The target was the small ribosomal subunit protein bS6 from Dehalococcoides mccartyi. The site lay mainly on its β-strands, where nonpolar side chains were bordered by charged ones, and extended onto nearby loops and a helix.

Target sequence: MAASELLKSRVENLRDYELVVILTTDTPKEKVEAILEGISKTIAEKEGSFTEVNHWGKRKLAYLIGRYVEGYYVFIKMKAKPSSIRKISTDLRISEQVIRHMAINMDEE

Starting minibinder, 69 residues: GPRLREVPARVDVELDDDGELRILDTDQPELRARFARALRRAAFRLLIEETLPPGPVTRTMQVRVPVPQ

Computed backbone of the complex, before any changes:
Amino acid sequence: MAASELLKSRVENLRDYELVVILTTDTPKEKVEAILEGISKTIAEKEGSFTEVNHWGKRKLAYLIGRYVEGYYVFIKMKAKPSSIRKISTDLRISEQVIRHMAINMDEE
Amino acid sequence: GPRLREVPARVDVELDDDGELRILDTDQPELRARFARALRRAAFRLLIEETLPPGPVTRTMQVRVPVPQ
Repeated sequence: MAASELLKSRVENLRDYELVVILTTDTPKEKVEAILEGISKTIAEKEGSFTEVNHWGKRKLAYLIGRYVEGYYVFIKMKAKPSSIRKISTDLRISEQVIRHMAINMDEE
Repeated sequence: GPRLREVPARVDVELDDDGELRILDTDQPELRARFARALRRAAFRLLIEETLPPGPVTRTMQVRVPVPQ
């Protein structure tokens, strides 16, 4: 009972997450895809993957955020480990094109 | 297919520092127990439509669940 018990004690489970990323409306399509690919790569490092990507498109914000009255919304369903969500948050916070991001763990205990 | 009904629910929610929504409490414990994903999806849609301030907030929303029968 060596390796299997050790792996069990350290394994972080994949969870069903929903994620919305709100980008500035002047973000080029290529940059939108690069940002999504970056998120995909981040979760893939820990066995995660997108299960659905929906471009909701340009929508009015509920209120002014910085100078923005609108954002470009992308809705993502994915399987990911909770630690990947923390890393995604770090990466998205410093991106100039990301106005806001929001996530929910659909498997919350 | 099954008919849906809307159930009003009060939720206490919080958006944490990682941008993750957490449901802290609700006045609909049966929804939380039996229709947890429906409750979470409704709360997430509410969050998407609003920006939550730091810390816990209380909101009312409609949760779509199957009609029994």

Every statement about binding came from a prediction, and the structures were likewise computed rather than measured. Each variant was made from, and compared with, the best design up to that point, called the parent.

## Variant 1: positions 32 and 61

With arginine 32 to alanine and methionine 61 to leucine, the binder's predicted hold on the target loosened sharply. Neither Arg32, in the binder's first helix, nor Met61, in its third strand, had made a steady target contact. The variant could not be placed with confidence, and the contacts did not explain why.

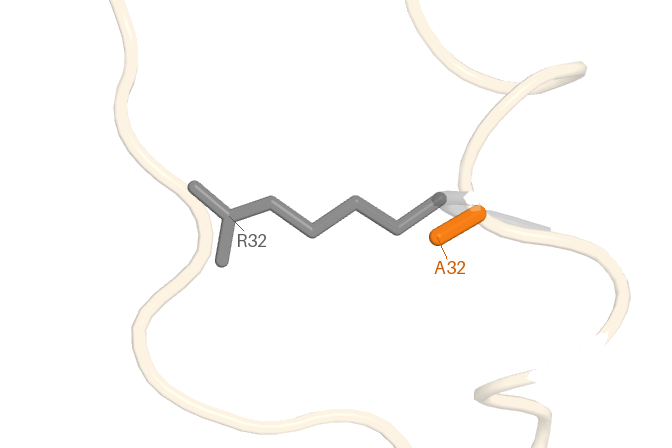
Arginine 32 to alanine, overlaid on the parent's pose, with the old side chain gray and the new one orange; target residues, blue in close-ups, are too distant to appear. Each close-up shows one of several predicted models, with close polar atoms joined by dashes; a bond that most other predictions lack is treated as absent in the text.

## Variant 2: positions 44 and 48

The variant combining phenylalanine 44 to histidine and isoleucine 48 to lysine was modelled as a severely compromised binder. From the parent's second helix, Phe44 had lain against target Glu18, Leu19, Val20, Phe75, Met102, Ala103 and Ile104, and Ile48 against target Val20 and Trp56. No reliable pose remained, probably because polar side chains suited this largely nonpolar surface poorly.

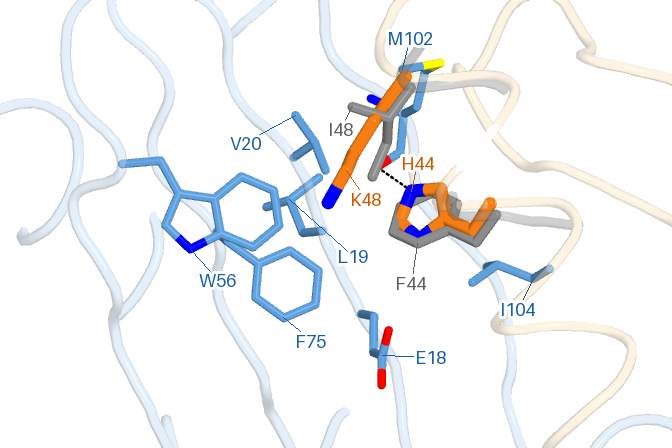
Phenylalanine 44 to histidine and isoleucine 48 to lysine, with target Val20, Trp56, Phe75 and Met102.

## Variant 3: position 37

When arginine 37 was changed to lysine, the binder was predicted to bind about equally well. Arg37, in the second helix, had formed salt bridges with target Asp16 and Asp107 and rested against target Asp16 and Met106. Lysine lost the packing but kept the bridges, suggesting that positive charge was the useful feature. The parent was retained.

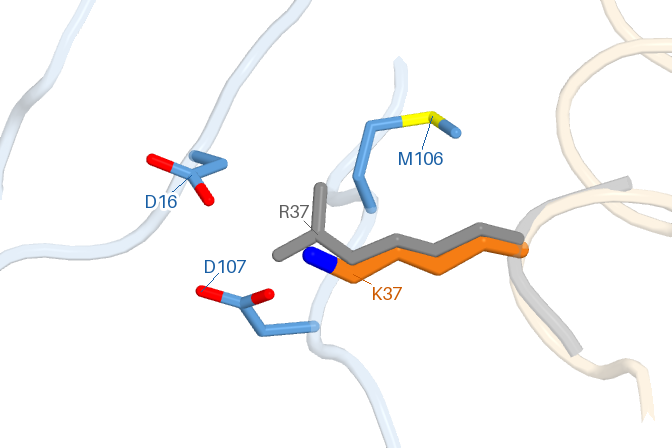
Arginine 37 to lysine, with target Asp16, Met106 and Asp107.

## Variant 4: position 21

The leucine 21 to histidine variant was expected to bind far more weakly than the parent. Leu21, in the binder's second strand, had paired backbone to backbone with target Ala103 and leaned on target Ile104. Histidine gave no dependable pose, perhaps because its polar ring fitted badly beside that nonpolar residue and disturbed the pairing.

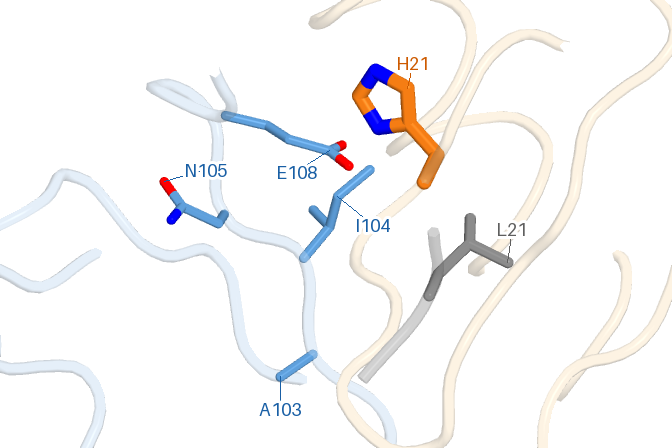
Leucine 21 to histidine, overlaid on the parent's pose, with target Ala103, Ile104, Asn105 and Glu108.

## Variant 5: position 20

Per the model, glutamate 20 to serine greatly lowered affinity. Glu20, in the second strand, had only grazed target Tyr17, Ile85, Ala103, Ile104 and Asn105, yet the variant's placement became uncertain. Such light contacts did not account for the loss.

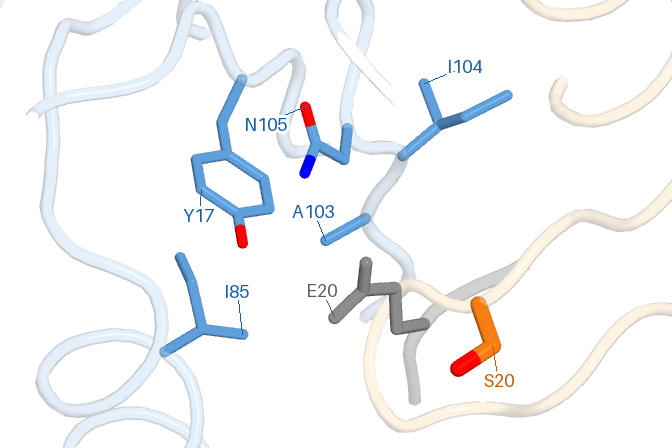
Glutamate 20 to serine, overlaid on the parent's pose, with target Tyr17, Ile85 and Asn105.

## Variant 6: position 44

With phenylalanine 44 to arginine, the computed hold on the target became much looser. Arg44 packed only against target Ile104 and Met106, and the binder shifted. Its Asp17 and Asp18 gained salt bridges to target Arg93 and Arg86, respectively, but its Gly19 lost backbone pairing with target Ala103. The cost of burying a charge probably drove the rearrangement.

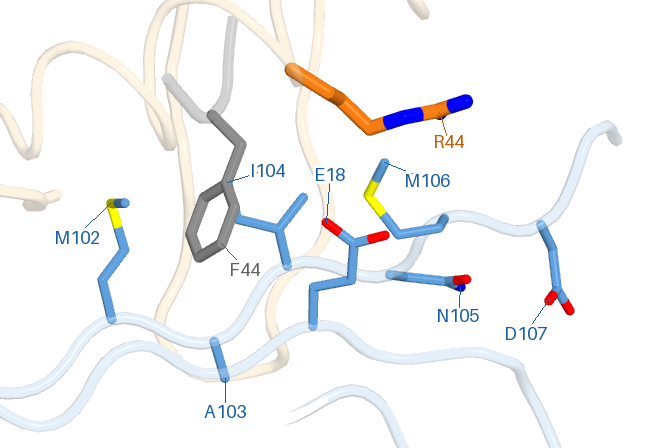
Phenylalanine 44 to arginine, with target Glu18, Met102, Ile104 and Met106.

## Variant 7: positions 40 and 41

Arginine 40 to proline with arginine 41 to serine gave a badly compromised binder in the prediction. In the second helix, Pro40 still touched target Ile104 and Met106 but lacked arginine's hydrogen bonds to the target backbone at Met106 and Glu108. Ser41 gave up a salt bridge to target Glu18, and binder Leu21 came unpaired from target Ala103. Proline may also have distorted the helix, but neither edit could be singled out.

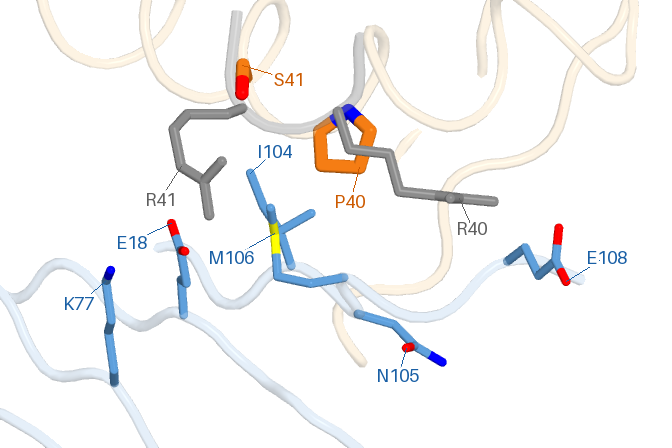
Arginine 40 to proline and arginine 41 to serine, with target Glu18, Ile104, Met106 and Glu108.

## Variant 8: positions 47 and 48

When leucine 47 was changed to arginine and isoleucine 48 to histidine, the binder was predicted to bind worse. Leu47, in the second helix, had rested on target Met102, whereas arginine found no steady partner. His48 met target Met102 in place of Val20 and Trp56. Together, the edits probably left the nonpolar surface less well covered.

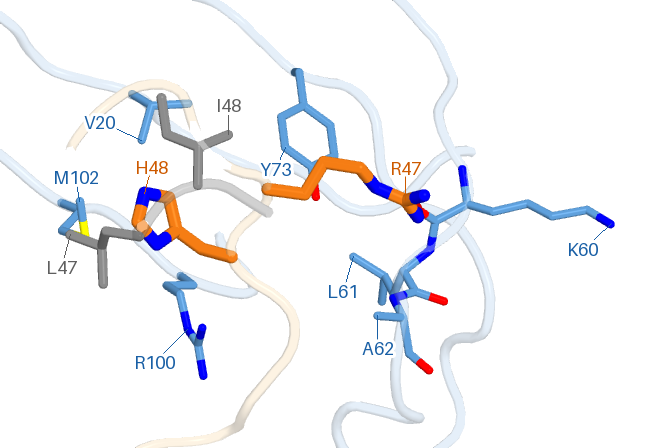
Leucine 47 to arginine and isoleucine 48 to histidine, with target Val20, Tyr73, Arg100 and Met102.

## Variant 9: positions 37 and 49

The variant carrying arginine 37 to glycine and glutamate 49 to glutamine was expected to bind more weakly than the parent. The salt bridges to target Asp16 and Asp107 disappeared, and binder Phe44 lost touch with target Leu19 and Phe75. Position 49, in the same helix, only brushed the target before and after. Lost charge pairing and glycine's flexibility were plausible causes, although the edits were not separated.

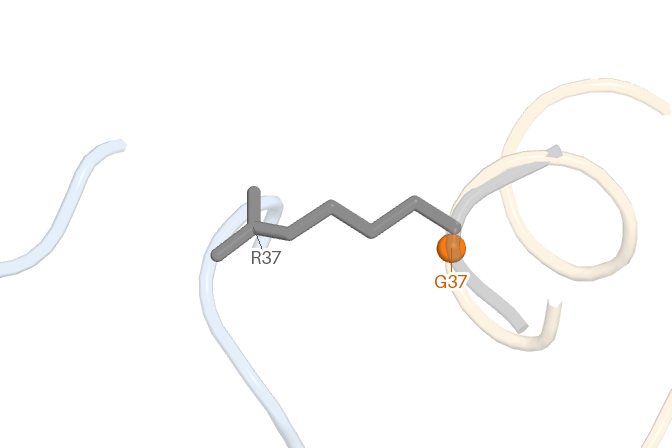
Arginine 37 to glycine, with the parent overlaid on the new pose and no target residue near enough to draw.

## Variant 10: positions 19 and 47

Per the model, glycine 19 to leucine with leucine 47 to alanine reduced affinity steeply. Gly19, in the second strand, had shared a backbone hydrogen bond with target Ala103, and binder Leu47 had covered target Met102. Alanine offered less nonpolar surface, but without a trustworthy pose the loss could not be traced to either edit.

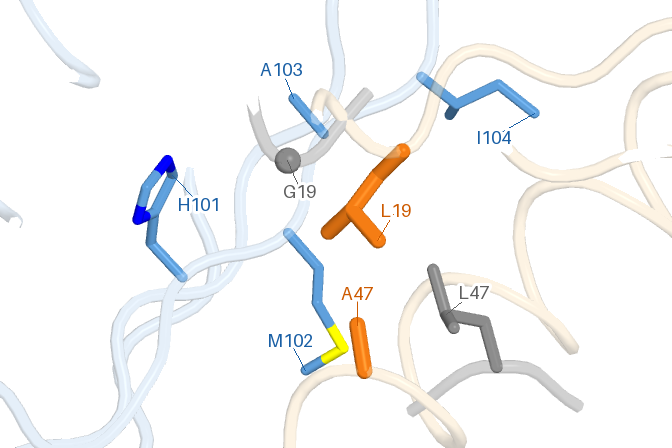
Glycine 19 to leucine and leucine 47 to alanine, overlaid on the parent's pose, with target His101, Met102, Ala103 and Ile104.

## Variant 11: position 44

With phenylalanine 44 to tryptophan, the predicted hold weakened greatly, and no convincing pose emerged. Tryptophan is aromatic too, but bulkier, and carries a polar ring nitrogen. The space among target Val20, Phe75, Met102 and Ile104 therefore appeared to select for shape as well as nonpolar character.

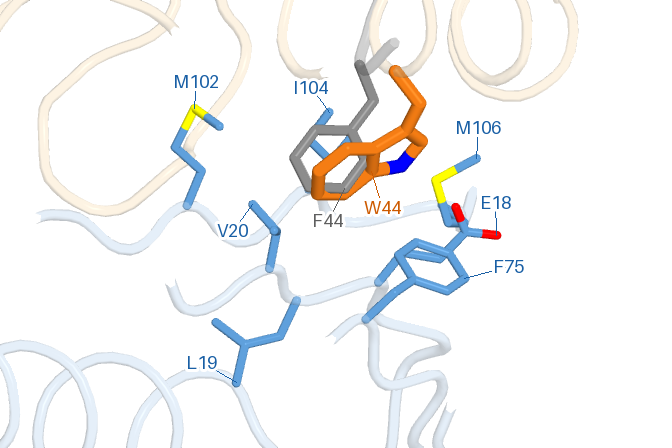
Phenylalanine 44 to tryptophan, with target Val20, Phe75, Met102 and Ile104.

## Variant 12: positions 40 and 44

The variant with arginine 40 to valine and phenylalanine 44 to arginine behaved in the model as a much poorer binder. Val40 made no lasting contact, while Arg44 hydrogen-bonded to the target backbone at Asn105 and Asp107. The binder slid, and its Gly19 paired with target Asn105 instead of Ala103. Arg44 alone had already displaced the binder, so valine's share was unclear.

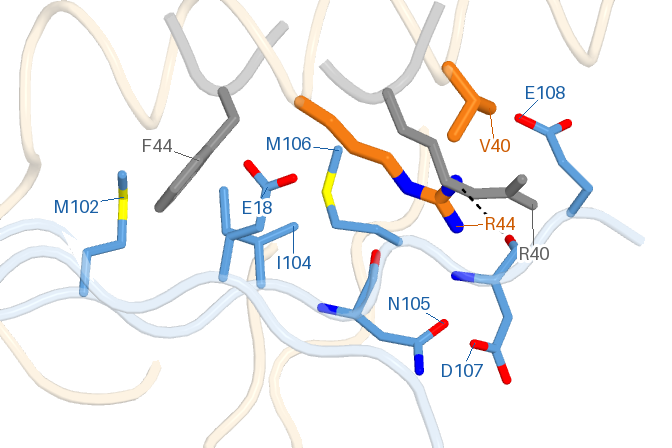
Arginine 40 to valine and phenylalanine 44 to arginine, with target Ile104, Asn105, Met106 and Asp107.

## Variant 13: position 61

When methionine 61 alone was changed to leucine, the binder was predicted to bind better. Neither side chain at this third-strand position steadily touched the target, so the effect was presumably indirect. Binder Asp18 gained a hydrogen bond to target Ser89 and binder Ile48 reached target Met102, while binder Phe44 and Thr51 lost packing against target Val20 and Tyr63, respectively. The result implicated the Ala32 edit, alone or in combination, in variant 1. This design became the parent.

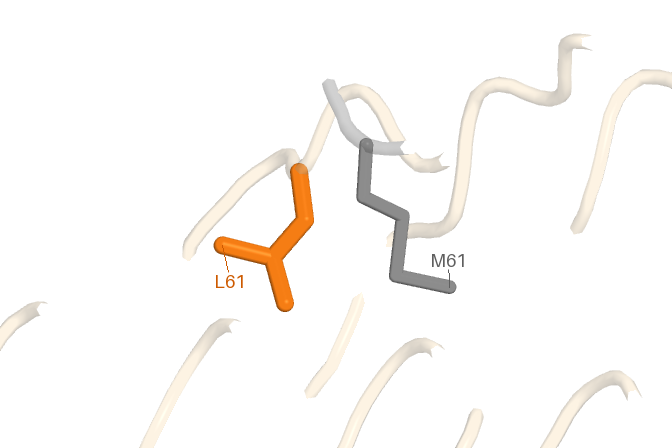
Methionine 61 to leucine, with the previous parent overlaid on the new pose and no target residue near enough to draw.

## Variant 14: positions 50 and 51

The variant carrying glutamate 50 to glutamine and threonine 51 to glycine was expected to bind more strongly than the parent. Position 50, ending the second helix, only skimmed the target in either form. In the following loop, Thr51 had touched target Leu61 and hydrogen-bonded with target Tyr63 and Tyr73, interactions that glycine gave up.

Elsewhere, binder Leu52 gained packing against target Ile22, binder Leu21 against target Met102, and binder Phe44 against target Val20. A more flexible loop or the removal of a charge may have let these nonpolar residues settle. Both edits were carried forward into the new parent.

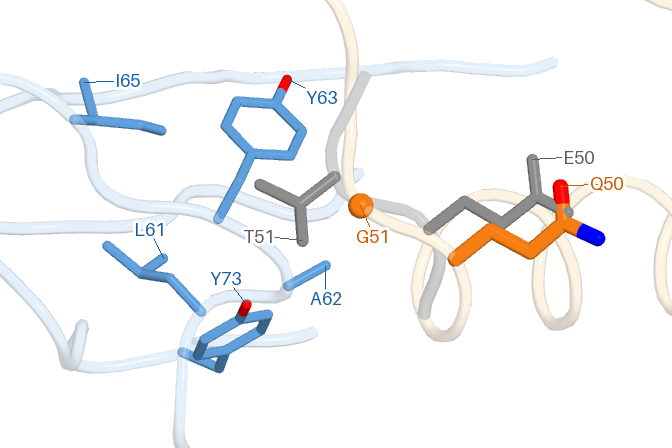
Glutamate 50 to glutamine and threonine 51 to glycine, with target Leu61, Ala62, Tyr63 and Tyr73.

## Variant 15: position 22

Per the model, arginine 22 to tyrosine left affinity about the same. Both side chains extended from the second strand to lie against target Glu108, but only arginine formed a salt bridge. That bridge apparently added little, and the parent was kept.

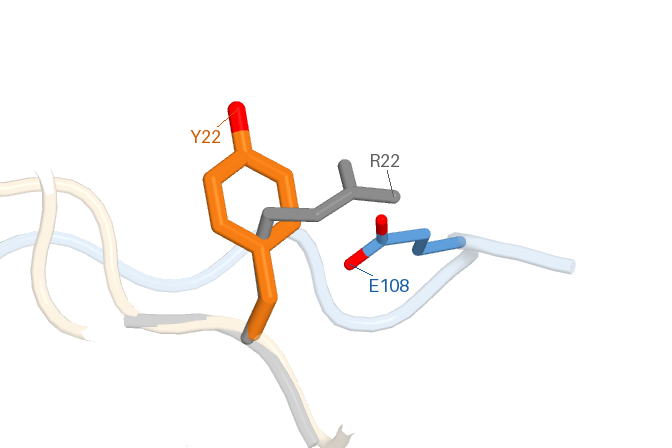
Arginine 22 to tyrosine, with target Glu108.

## Variant 16: positions 19 and 44

With glycine 19 to serine and phenylalanine 44 to leucine, the modelled hold loosened greatly. Ser19 preserved the backbone bond to target Ala103 and touched target His101, although binder Asp18 lost its hydrogen bond to that histidine. Leu44 reached only target Val20 and Ile104. Incomplete filling of the phenylalanine site was a likely cause, but leucine was not tested alone.

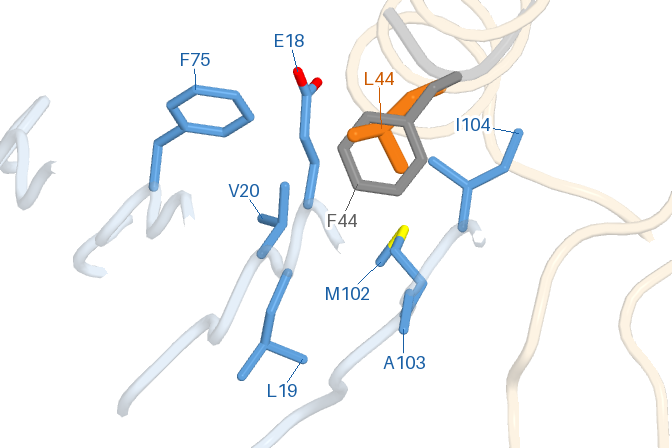
Phenylalanine 44 to leucine, with target Val20, Phe75, Met102 and Ile104.

## Variant 17: position 19

When glycine 19 was changed to isoleucine, the binder was predicted to bind about as well as the parent, which was retained. Ile19 stayed paired with target Ala103 and added packing against target His101 and Met102. This may have offset the contacts lost by binder Asp18 with target Ser89 and His101, and by binder Ile48 with target Met102. Bulk at position 19 was thus unlikely by itself to explain variants 10 and 16.

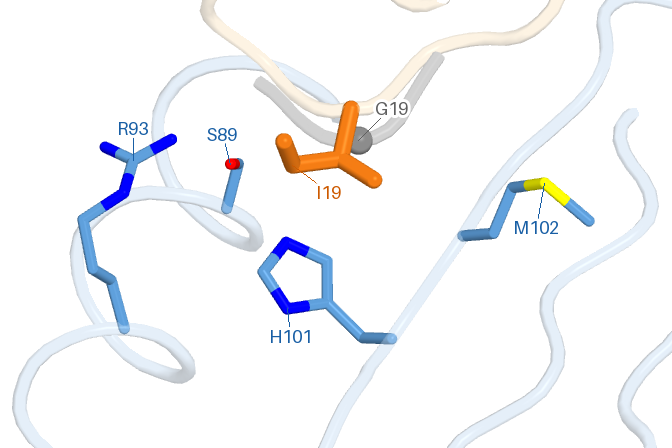
Glycine 19 to isoleucine, with target Ser89, Arg93, His101 and Met102.

## Variant 18: positions 15 and 21

The variant with leucine 15 to phenylalanine and leucine 21 to isoleucine was expected to show weaker binding than the parent. Position 15, in the first strand, remained against target Met102. Ile21 kept its backbone pairing but lost target Ile104, and binder Leu52 lost target Ile22. Isoleucine's branching near the backbone may have fitted less well, though an effect of the larger Phe15 could not be excluded.

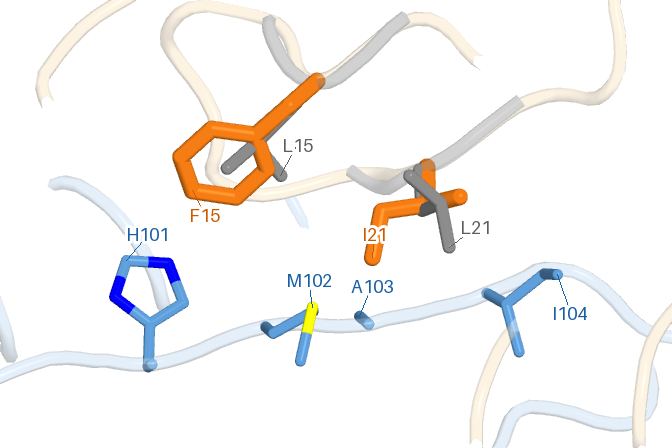
Leucine 15 to phenylalanine and leucine 21 to isoleucine, with target His101, Met102, Ala103 and Ile104.

## Variant 19: position 48

Per the model, isoleucine 48 to lysine cut affinity sharply. Ile48 had sat among target Val20, Trp56, Tyr73 and Met102. Lysine lay against target Val20, Trp56 and Phe75, probably an unfavorable setting for a charge. Binder Leu15 and Asp16 gained backbone hydrogen bonds to target Arg100, but binder Asp17 lost its bond to target Arg93, and binder Asp18 its packing against target Arg86 and Ser89.

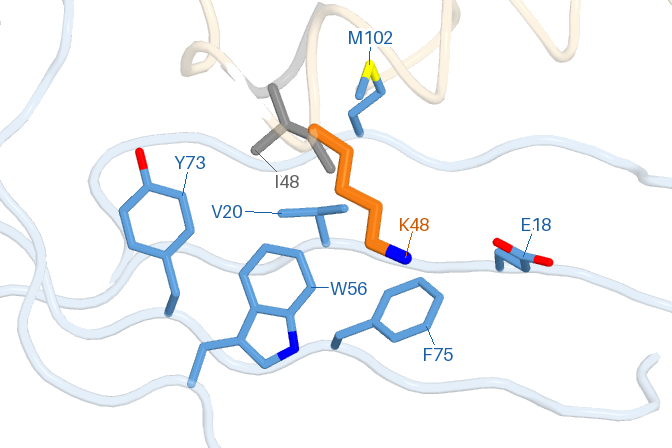
Isoleucine 48 to lysine, with target Val20, Trp56, Tyr73, Phe75 and Met102.

## Best design and the target's preferences

Variant 14 ranked best overall, with far better predicted binding than the start. It carried methionine 61 to leucine, glutamate 50 to glutamine and threonine 51 to glycine.

Final sequence: GPRLREVPARVDVELDDDGELRILDTDQPELRARFARALRRAAFRLLIEQGLPPGPVTRTLQVRVPVPQ

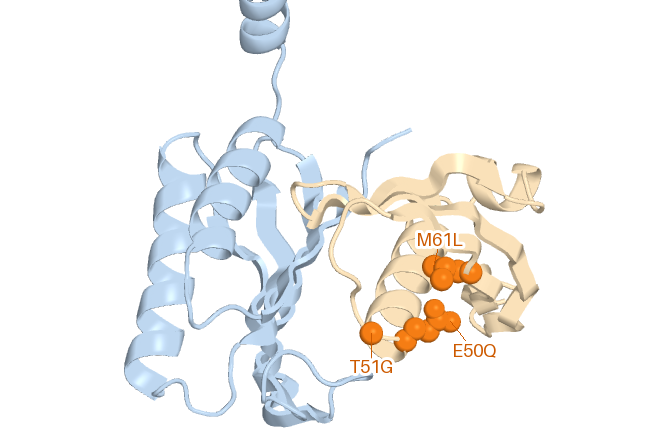
The final complex, with the target pale blue, the binder pale orange and side chains that differ from the start as orange spheres.

The predictions favored a nonpolar helix face over target Val20, Trp56, Phe75, Met102 and Ile104. Phenylalanine at binder position 44 and isoleucine at 48 carried this contact, flanked by Leu47 and Leu52. Alongside, the binder's backbone at 19 and 21 paired with target Ala103. Leucine was preferred at 21 and, for unclear reasons, glutamate over serine at 20, whereas 19 accepted isoleucine and 22 tyrosine.

At the rim, the favored designs offered arginine or lysine at 37 to target Asp16 and Asp107. They also kept arginines at 40 and 41, facing the target's C-terminal backbone and Glu18, although these positions were tested only in double edits. Binder Leu61 and the Gln50 and Gly51 pair appeared to help indirectly. The predictions disfavored positive charge at 44 or 48, a larger ring at 44, histidine at 21 and, less certainly, proline or glycine within the binding helix.